Q: The target is the cytoskeleton assembly control protein of Rhodopirellula europaea, possibly a single domain of it: MTEKKVAKSVDVLDSTKTRTWIDNTGNWGTDGRLVEVRENEIQILKTNGRTCTVPMERLSEADRAYVDSIRAQVSELLFAMASVD

The starting nanobody is: QVQLQESGGGLVQPGGSLRLSCAASGRISSSDAMSWFRQAPGKEREFVAVALGGGGITFYADSVQGRFTVSRDDAKNTVYLQMNSLKPEDTAVYYCAILSLNLTRRPYAYWGQGTQVTVSS

A: All structures and binding effects discussed here are predicted, and none is measured.

Q: With each chain numbered sequentially, what does Ala33Val/Phe59Lys do in the binder's CDR1 and CDR2?

A: The starting design has no reliable placement on the target, so neither old residue has known partners. Predicted affinity falls. The candidate cannot be placed either, leaving no contacts to explain why.

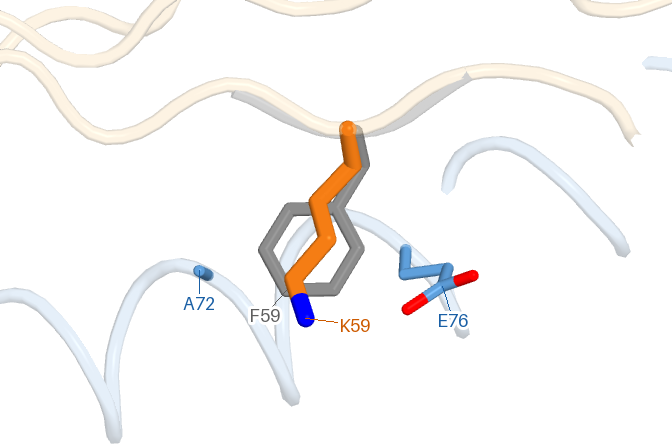
Phe59Lys is overlaid near target Ala72 and Glu76, with old side chains gray, new ones orange and target residues blue. Here and below, any dashes link polar atoms that lie close in one sampled model; the discussion ignores those that don't recur across predictions.

Q: What about Ser31Trp/Phe59Ala/Ala109Trp, one change in each CDR?

A: The modelled interaction gets weaker than at the start. Two large aromatics come in and one goes, but the pose stays uncertain, as does the cause.

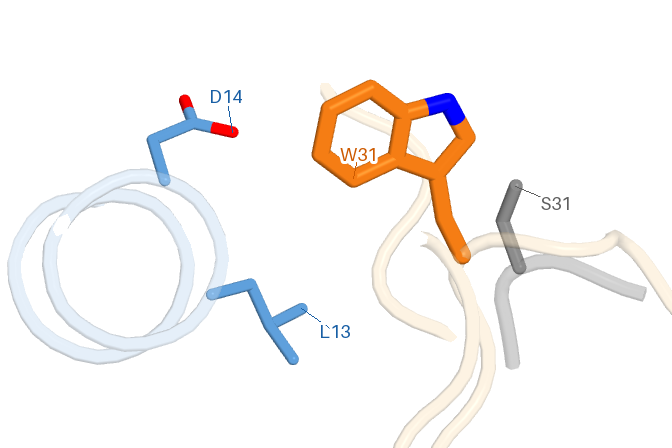
Ser31Trp is overlaid near target Leu13 and Asp14.

Q: And Ile57Arg/Leu99Val/Tyr108Arg, in CDR2 and CDR3?

A: This candidate is less likely to bind, by the model. It adds positive charge without settling on a site.

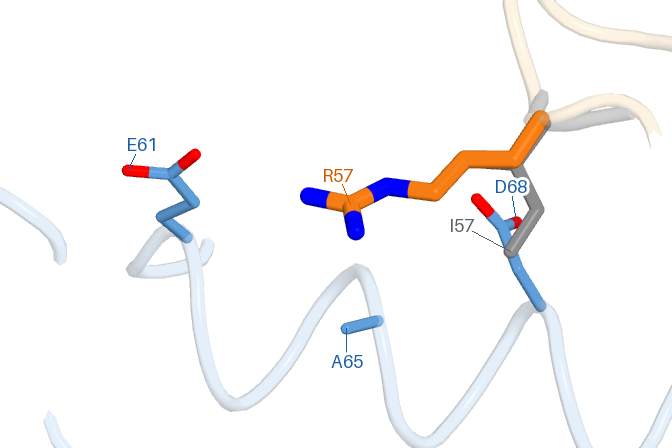
Ile57Arg is overlaid near target Glu61, Ala65 and Asp68.

Q: How does Ser31Lys/Ile57Ala/Phe59Leu fare?

A: Predicted affinity decreases, again with no dependable pose to interpret. The starting design remains the running best.

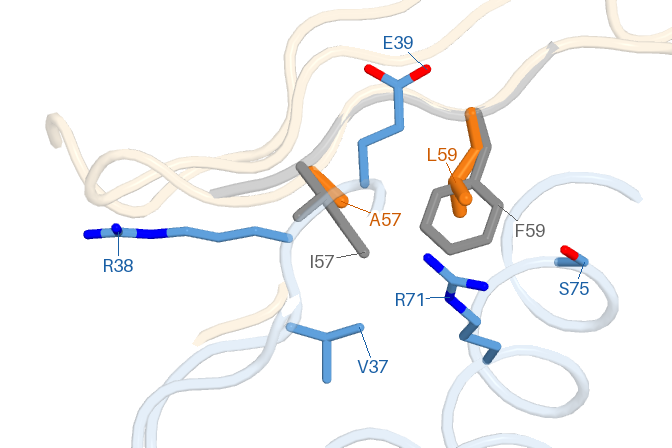
Ile57Ala/Phe59Leu is overlaid near target Val37, Arg38, Glu39, Arg71 and Ser75.

Q: What happens with Gly56Ser/Ile57Leu/Thr58Leu, three neighbours in CDR2?

A: Predicted affinity rises, and this becomes the running best. A defined pose appears: binder Ser56 makes a backbone hydrogen bond to target Arg33, Leu57 rests against target Leu34 and Val35, and Leu58 bonds backbone to backbone with target Val35 and Val37.

This suggests that CDR2 pairs with the edge of a target strand. Losing a flexible glycine may steady the segment, while Leu57 covers hydrophobic side chains, but no single change can take the credit.

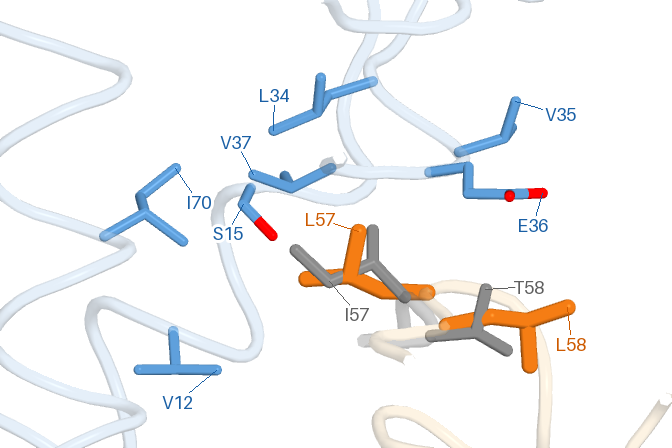
Ile57Leu/Thr58Leu is shown with target residues including Leu34, Val35, Glu36 and Val37.

Q: In CDR3, neither Asn102 nor Tyr108 keeps a steady hold on the target. What does Asn102Asp/Tyr108Arg do?

A: The pair is predicted to stabilize the complex and is carried forward. Binder Asp102 still has no steady partner, and Arg108 only grazes target Val84 and Asp85. The gains come elsewhere: binder Leu52 meets target Leu13, Leu101 meets target Ala7, and Arg105 forms a salt bridge with target Asp11. The benefit may be indirect, through how the loop sits.

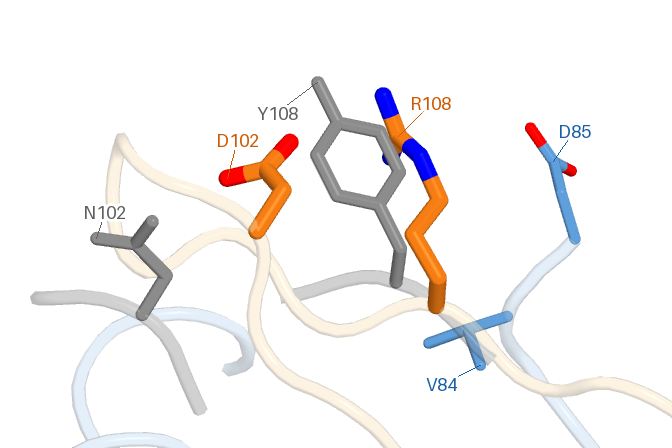
Asn102Asp/Tyr108Arg is shown with target Val84 and Asp85.

Q: Binder Leu57 lies on target Leu34 and Val35, and Leu58 pairs with the strand's backbone. What follows from Leu57Glu/Leu58Arg?

A: Predicted affinity falls sharply, and the defined pose is lost. A charge at 57 would be costly to bury against hydrophobic residues. The bonds at 58 use the backbone, so arginine's part is less clear.

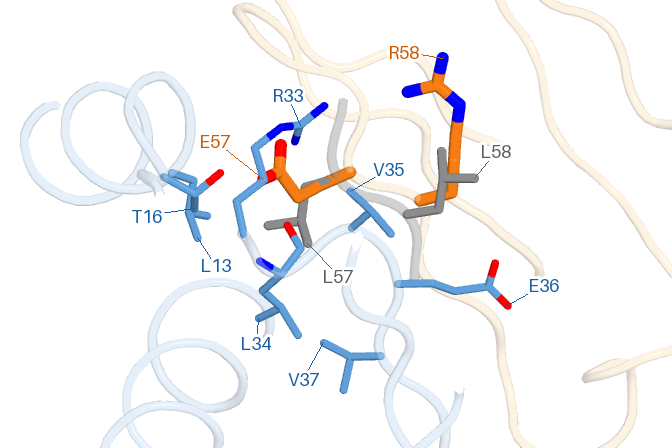
Leu57Glu/Leu58Arg is overlaid on the earlier pose near target Arg33 through Val37.

Q: Next is Leu58Asp/Phe59Trp/Leu99Phe. Beside the strand-pairing Leu58, binder Phe59 touches target Val37, Ile70, Arg71 and Val74, while Leu99 in CDR3 touches target Leu77 and Met81.

A: The modelled interaction gets much weaker, with no reliable placement. Aspartate is a poor strand former, and the larger rings may crowd the target's helical surface. Any of the three could be responsible.

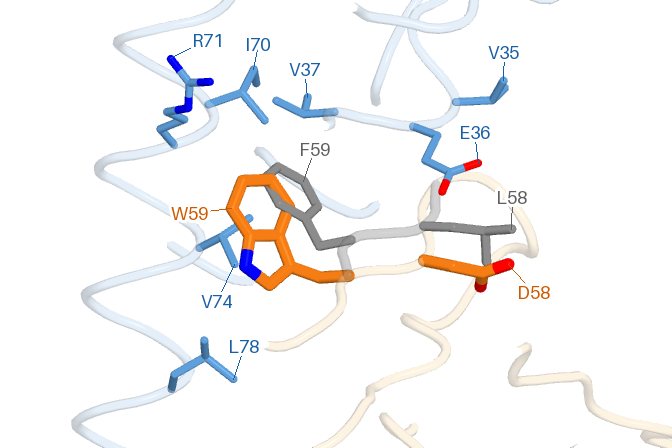
Leu58Asp/Phe59Trp is shown with target residues including Val35, Val37, Ile70 and Val74.

Q: Binder Ser35 in CDR1 sits against target Met81, and Ser56 bonds to target Arg33. How does Ser35Gly/Ser56Glu compare?

A: It is predicted to destabilize the complex. Binder Glu56 keeps the backbone bond and also leans on target Arg33, though no salt bridge appears. Gly35 loses touch with target Met81. Removing that small side chain may cost more than the glutamate offers, but the effects are not separated.

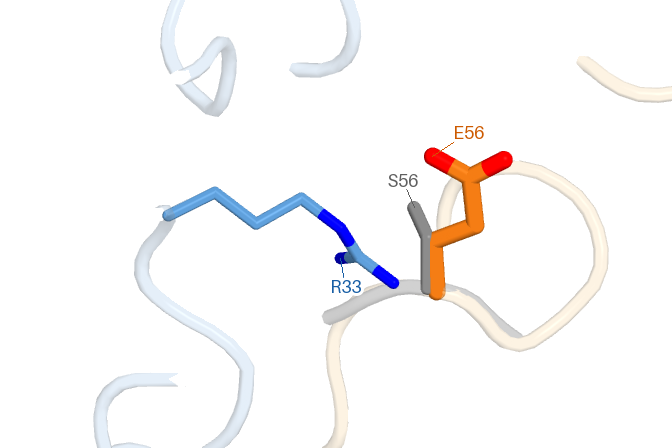
Ser56Glu is shown with target Arg33.

Q: What about Ser31Arg/Phe59Val? Binder Ser31 only brushes target Val10 and Asp14, and Phe59 spans target Val37, Ile70, Arg71 and Val74.

A: Predicted affinity increases, giving a new running best. Binder Arg31 forms a salt bridge with target Asp14, and Val59 keeps only target Val37 and Val74. Binder Tyr60 gains a backbone bond with target Val37 and contact with Arg38. Binder Leu57 reaches target Thr16, while Gln65 loses its hydrogen bond to target Glu39.

Arginine supplies reach and a complementary charge, and the smaller, strand-favoring valine may let the backbone pairing extend. Either or both could explain the gain.

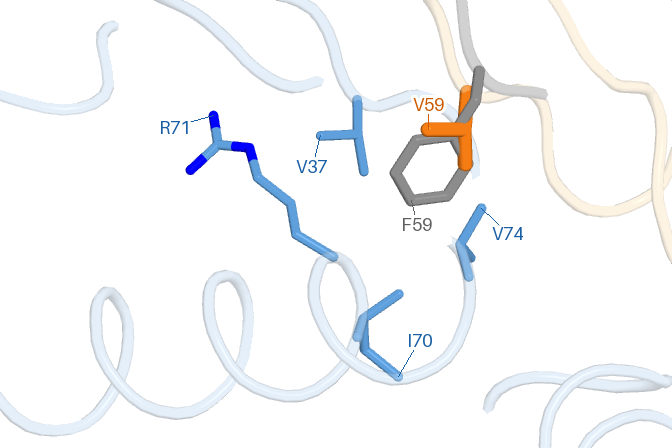
Phe59Val is shown with target Val37, Ile70, Arg71 and Val74.

Q: Consider Arg31Asp/Asp32Tyr/Leu57Arg. Binder Arg31 holds target Asp14, Asp32 has no steady partner, and Leu57 covers target Thr16, Leu34 and Val35.

A: This candidate is far less likely to bind, by the model, and its position becomes uncertain. Aspartate at 31 would face a like charge, and arginine at 57 would bring charge to a largely nonpolar patch. Tyr32's role is unknown.

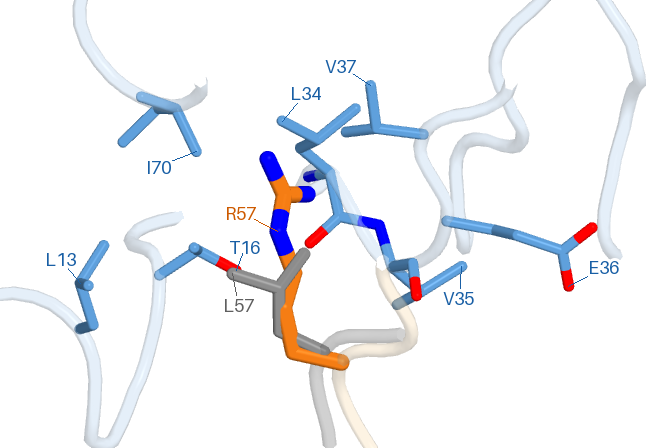
Leu57Arg is overlaid on the earlier pose near target residues including Thr16, Leu34 and Val35.

Q: And Leu57Glu/Arg106Thr, where binder Arg106 in CDR3 lies against target Glu3?

A: Predicted affinity decreases steeply, and no clear pose remains. Besides putting charge on Leu57's patch, this removes a positive residue beside a target acid, which may add to the loss.

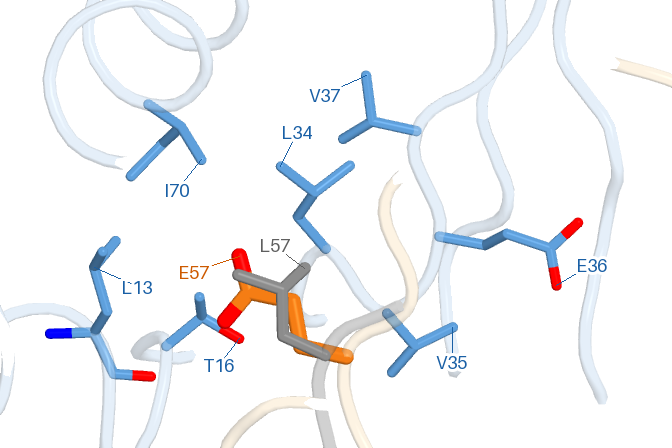
Leu57Glu is overlaid on the earlier pose near target residues including Leu13, Leu34 and Val35.

Q: In CDR2, binder Val50 lightly contacts target Val74 and Leu78, and Leu52 rests on target Leu13. What does Val50Glu/Leu52Ile do?

A: It is predicted to destabilize the complex greatly, leaving no trustworthy pose. Even a lightly touching position may be too enclosed by hydrophobic residues to accept glutamate. Isoleucine's different branching could also matter.

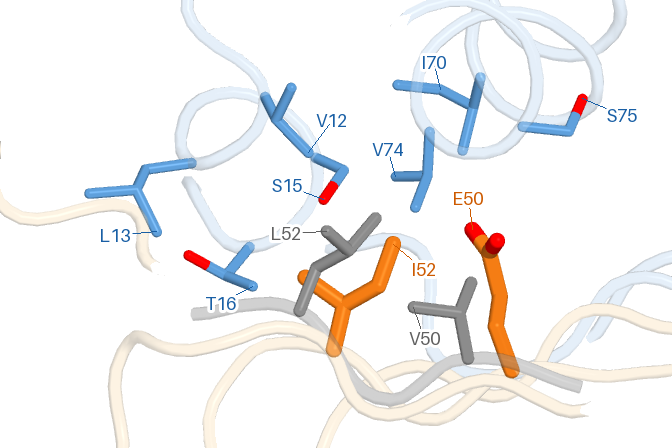
Val50Glu/Leu52Ile is shown with target residues including Leu13, Ile70 and Val74.

Q: Arg31Ser/Ser56Gly/Val59Phe restores three starting residues. At present, Arg31 holds target Asp14, Ser56 bonds to target Arg33, and Val59 touches target Val37 and Val74. What happens?

A: The modelled interaction gets far weaker, although a pose survives. Binder Ser31 merely skims target Leu13, and Gly56 skims target Arg33 and Val35, with Gly55 taking over the backbone bond. Phe59 regains target Arg71, and Gln65 meets target Arg38. However, binder Tyr60 loses target Val37 and Arg38, and Leu57 loses target Thr16.

The lost salt bridge and shorter strand pairing probably both matter. Tyr60's backbone bond came with Val59 and goes with it, consistent with a smaller residue letting the strands close up.

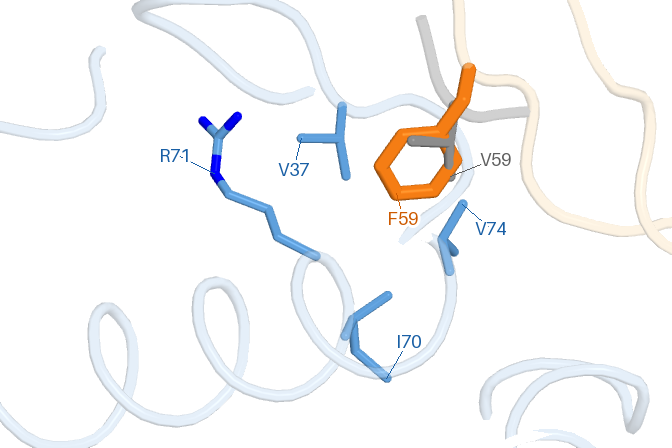
Val59Phe is shown with target Val37, Ile70, Arg71 and Val74.

Q: How about Ser56Tyr/Leu57Glu, replacing the binder residues beside target Arg33 and on the Thr16, Leu34 and Val35 patch?

A: There is a large fall in predicted affinity, and the binder cannot be placed with confidence. Tyrosine may crowd the strand, but Glu57 could account for the result alone.

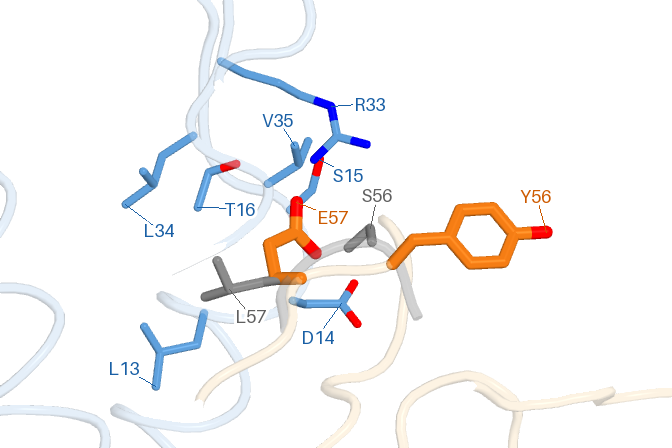
Ser56Tyr/Leu57Glu is overlaid on the earlier pose near target residues including Thr16, Arg33 and Leu34.

Q: And Arg31Tyr/Leu57Glu, at the partner of target Asp14 and that same patch?

A: By the model, binding is much less likely, again without a settled pose. Tyrosine cannot make the salt bridge. Every candidate with a charge at 57 has fared worse, which implicates that position, although it never changes alone.

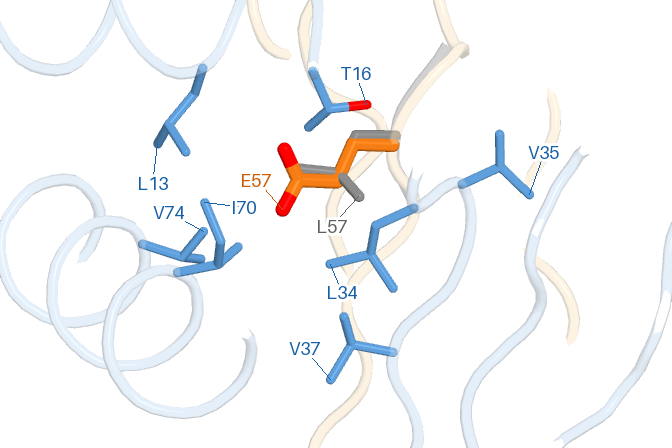
Leu57Glu is overlaid on the earlier pose near target residues including Thr16, Leu34, Val35 and Val37.

Q: In CDR3, Ala97 just reaches target Met81, and Leu101 lies on target Ala7 and Val10. What does Ala97Phe/Leu101Val do?

A: Predicted affinity is essentially unchanged, so the running best stays. Binder Phe97 covers target Leu78, Met81 and Ala82, while Val101 keeps only target Val10. Binder Phe37, Leu52 and Leu58 pick up target Ala82, Val74 and Glu36, respectively, and Ala109 loses target Val84. The gains and losses may cancel.

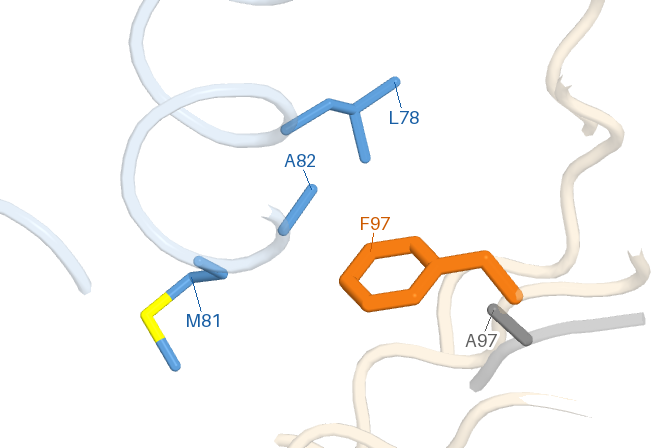
Ala97Phe is shown with target Leu78, Met81 and Ala82.

Q: Which design is best overall?

A: The one carrying Ser31Arg/Gly56Ser/Ile57Leu/Thr58Leu/Phe59Val/Asn102Asp/Tyr108Arg, which has a confidently modelled interface and far higher predicted affinity than the start: QVQLQESGGGLVQPGGSLRLSCAASGRISSRDAMSWFRQAPGKEREFVAVALGGGSLLVYADSVQGRFTVSRDDAKNTVYLQMNSLKPEDTAVYYCAILSLDLTRRPRAYWGQGTQVTVSS

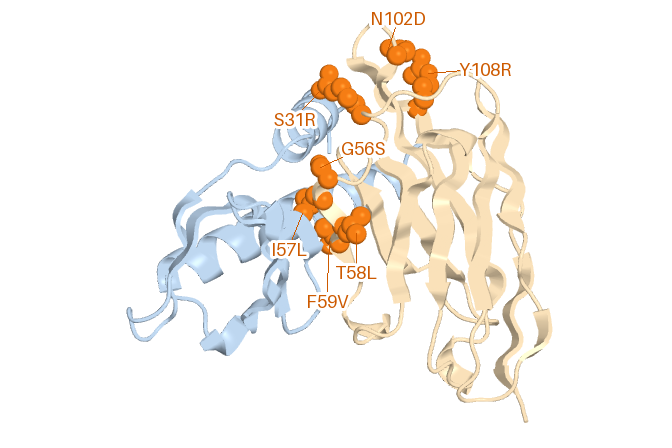
The final complex shows the target in pale blue and the binder in pale orange, with changed side chains as orange spheres.

Q: What does this target want from a binder?

A: The predictions favor backbone pairing along target Arg33 to Val37, supplied by binder Ser56, Leu58 and Tyr60. Within that stretch, they favor leucine at 57 over target Leu34 and Val35, and a compact valine at 59 against target Val37 and Val74.

The target's helices suit hydrophobic side chains: binder Leu52 on target Leu13, framework Phe37 and Phe47 on target Leu78, Leu99 on target Leu77 and Met81, and Leu101 on target Ala7 and Val10. Positive residues suit the nearby acids, with binder Arg31 at target Asp14 and Arg106 at target Glu3.

Since the changes came in groups, the cautions are inferences: avoid charge at binder positions 50, 57 and 58, large rings at 59, and trimming Ser35 or Ser56 to glycine.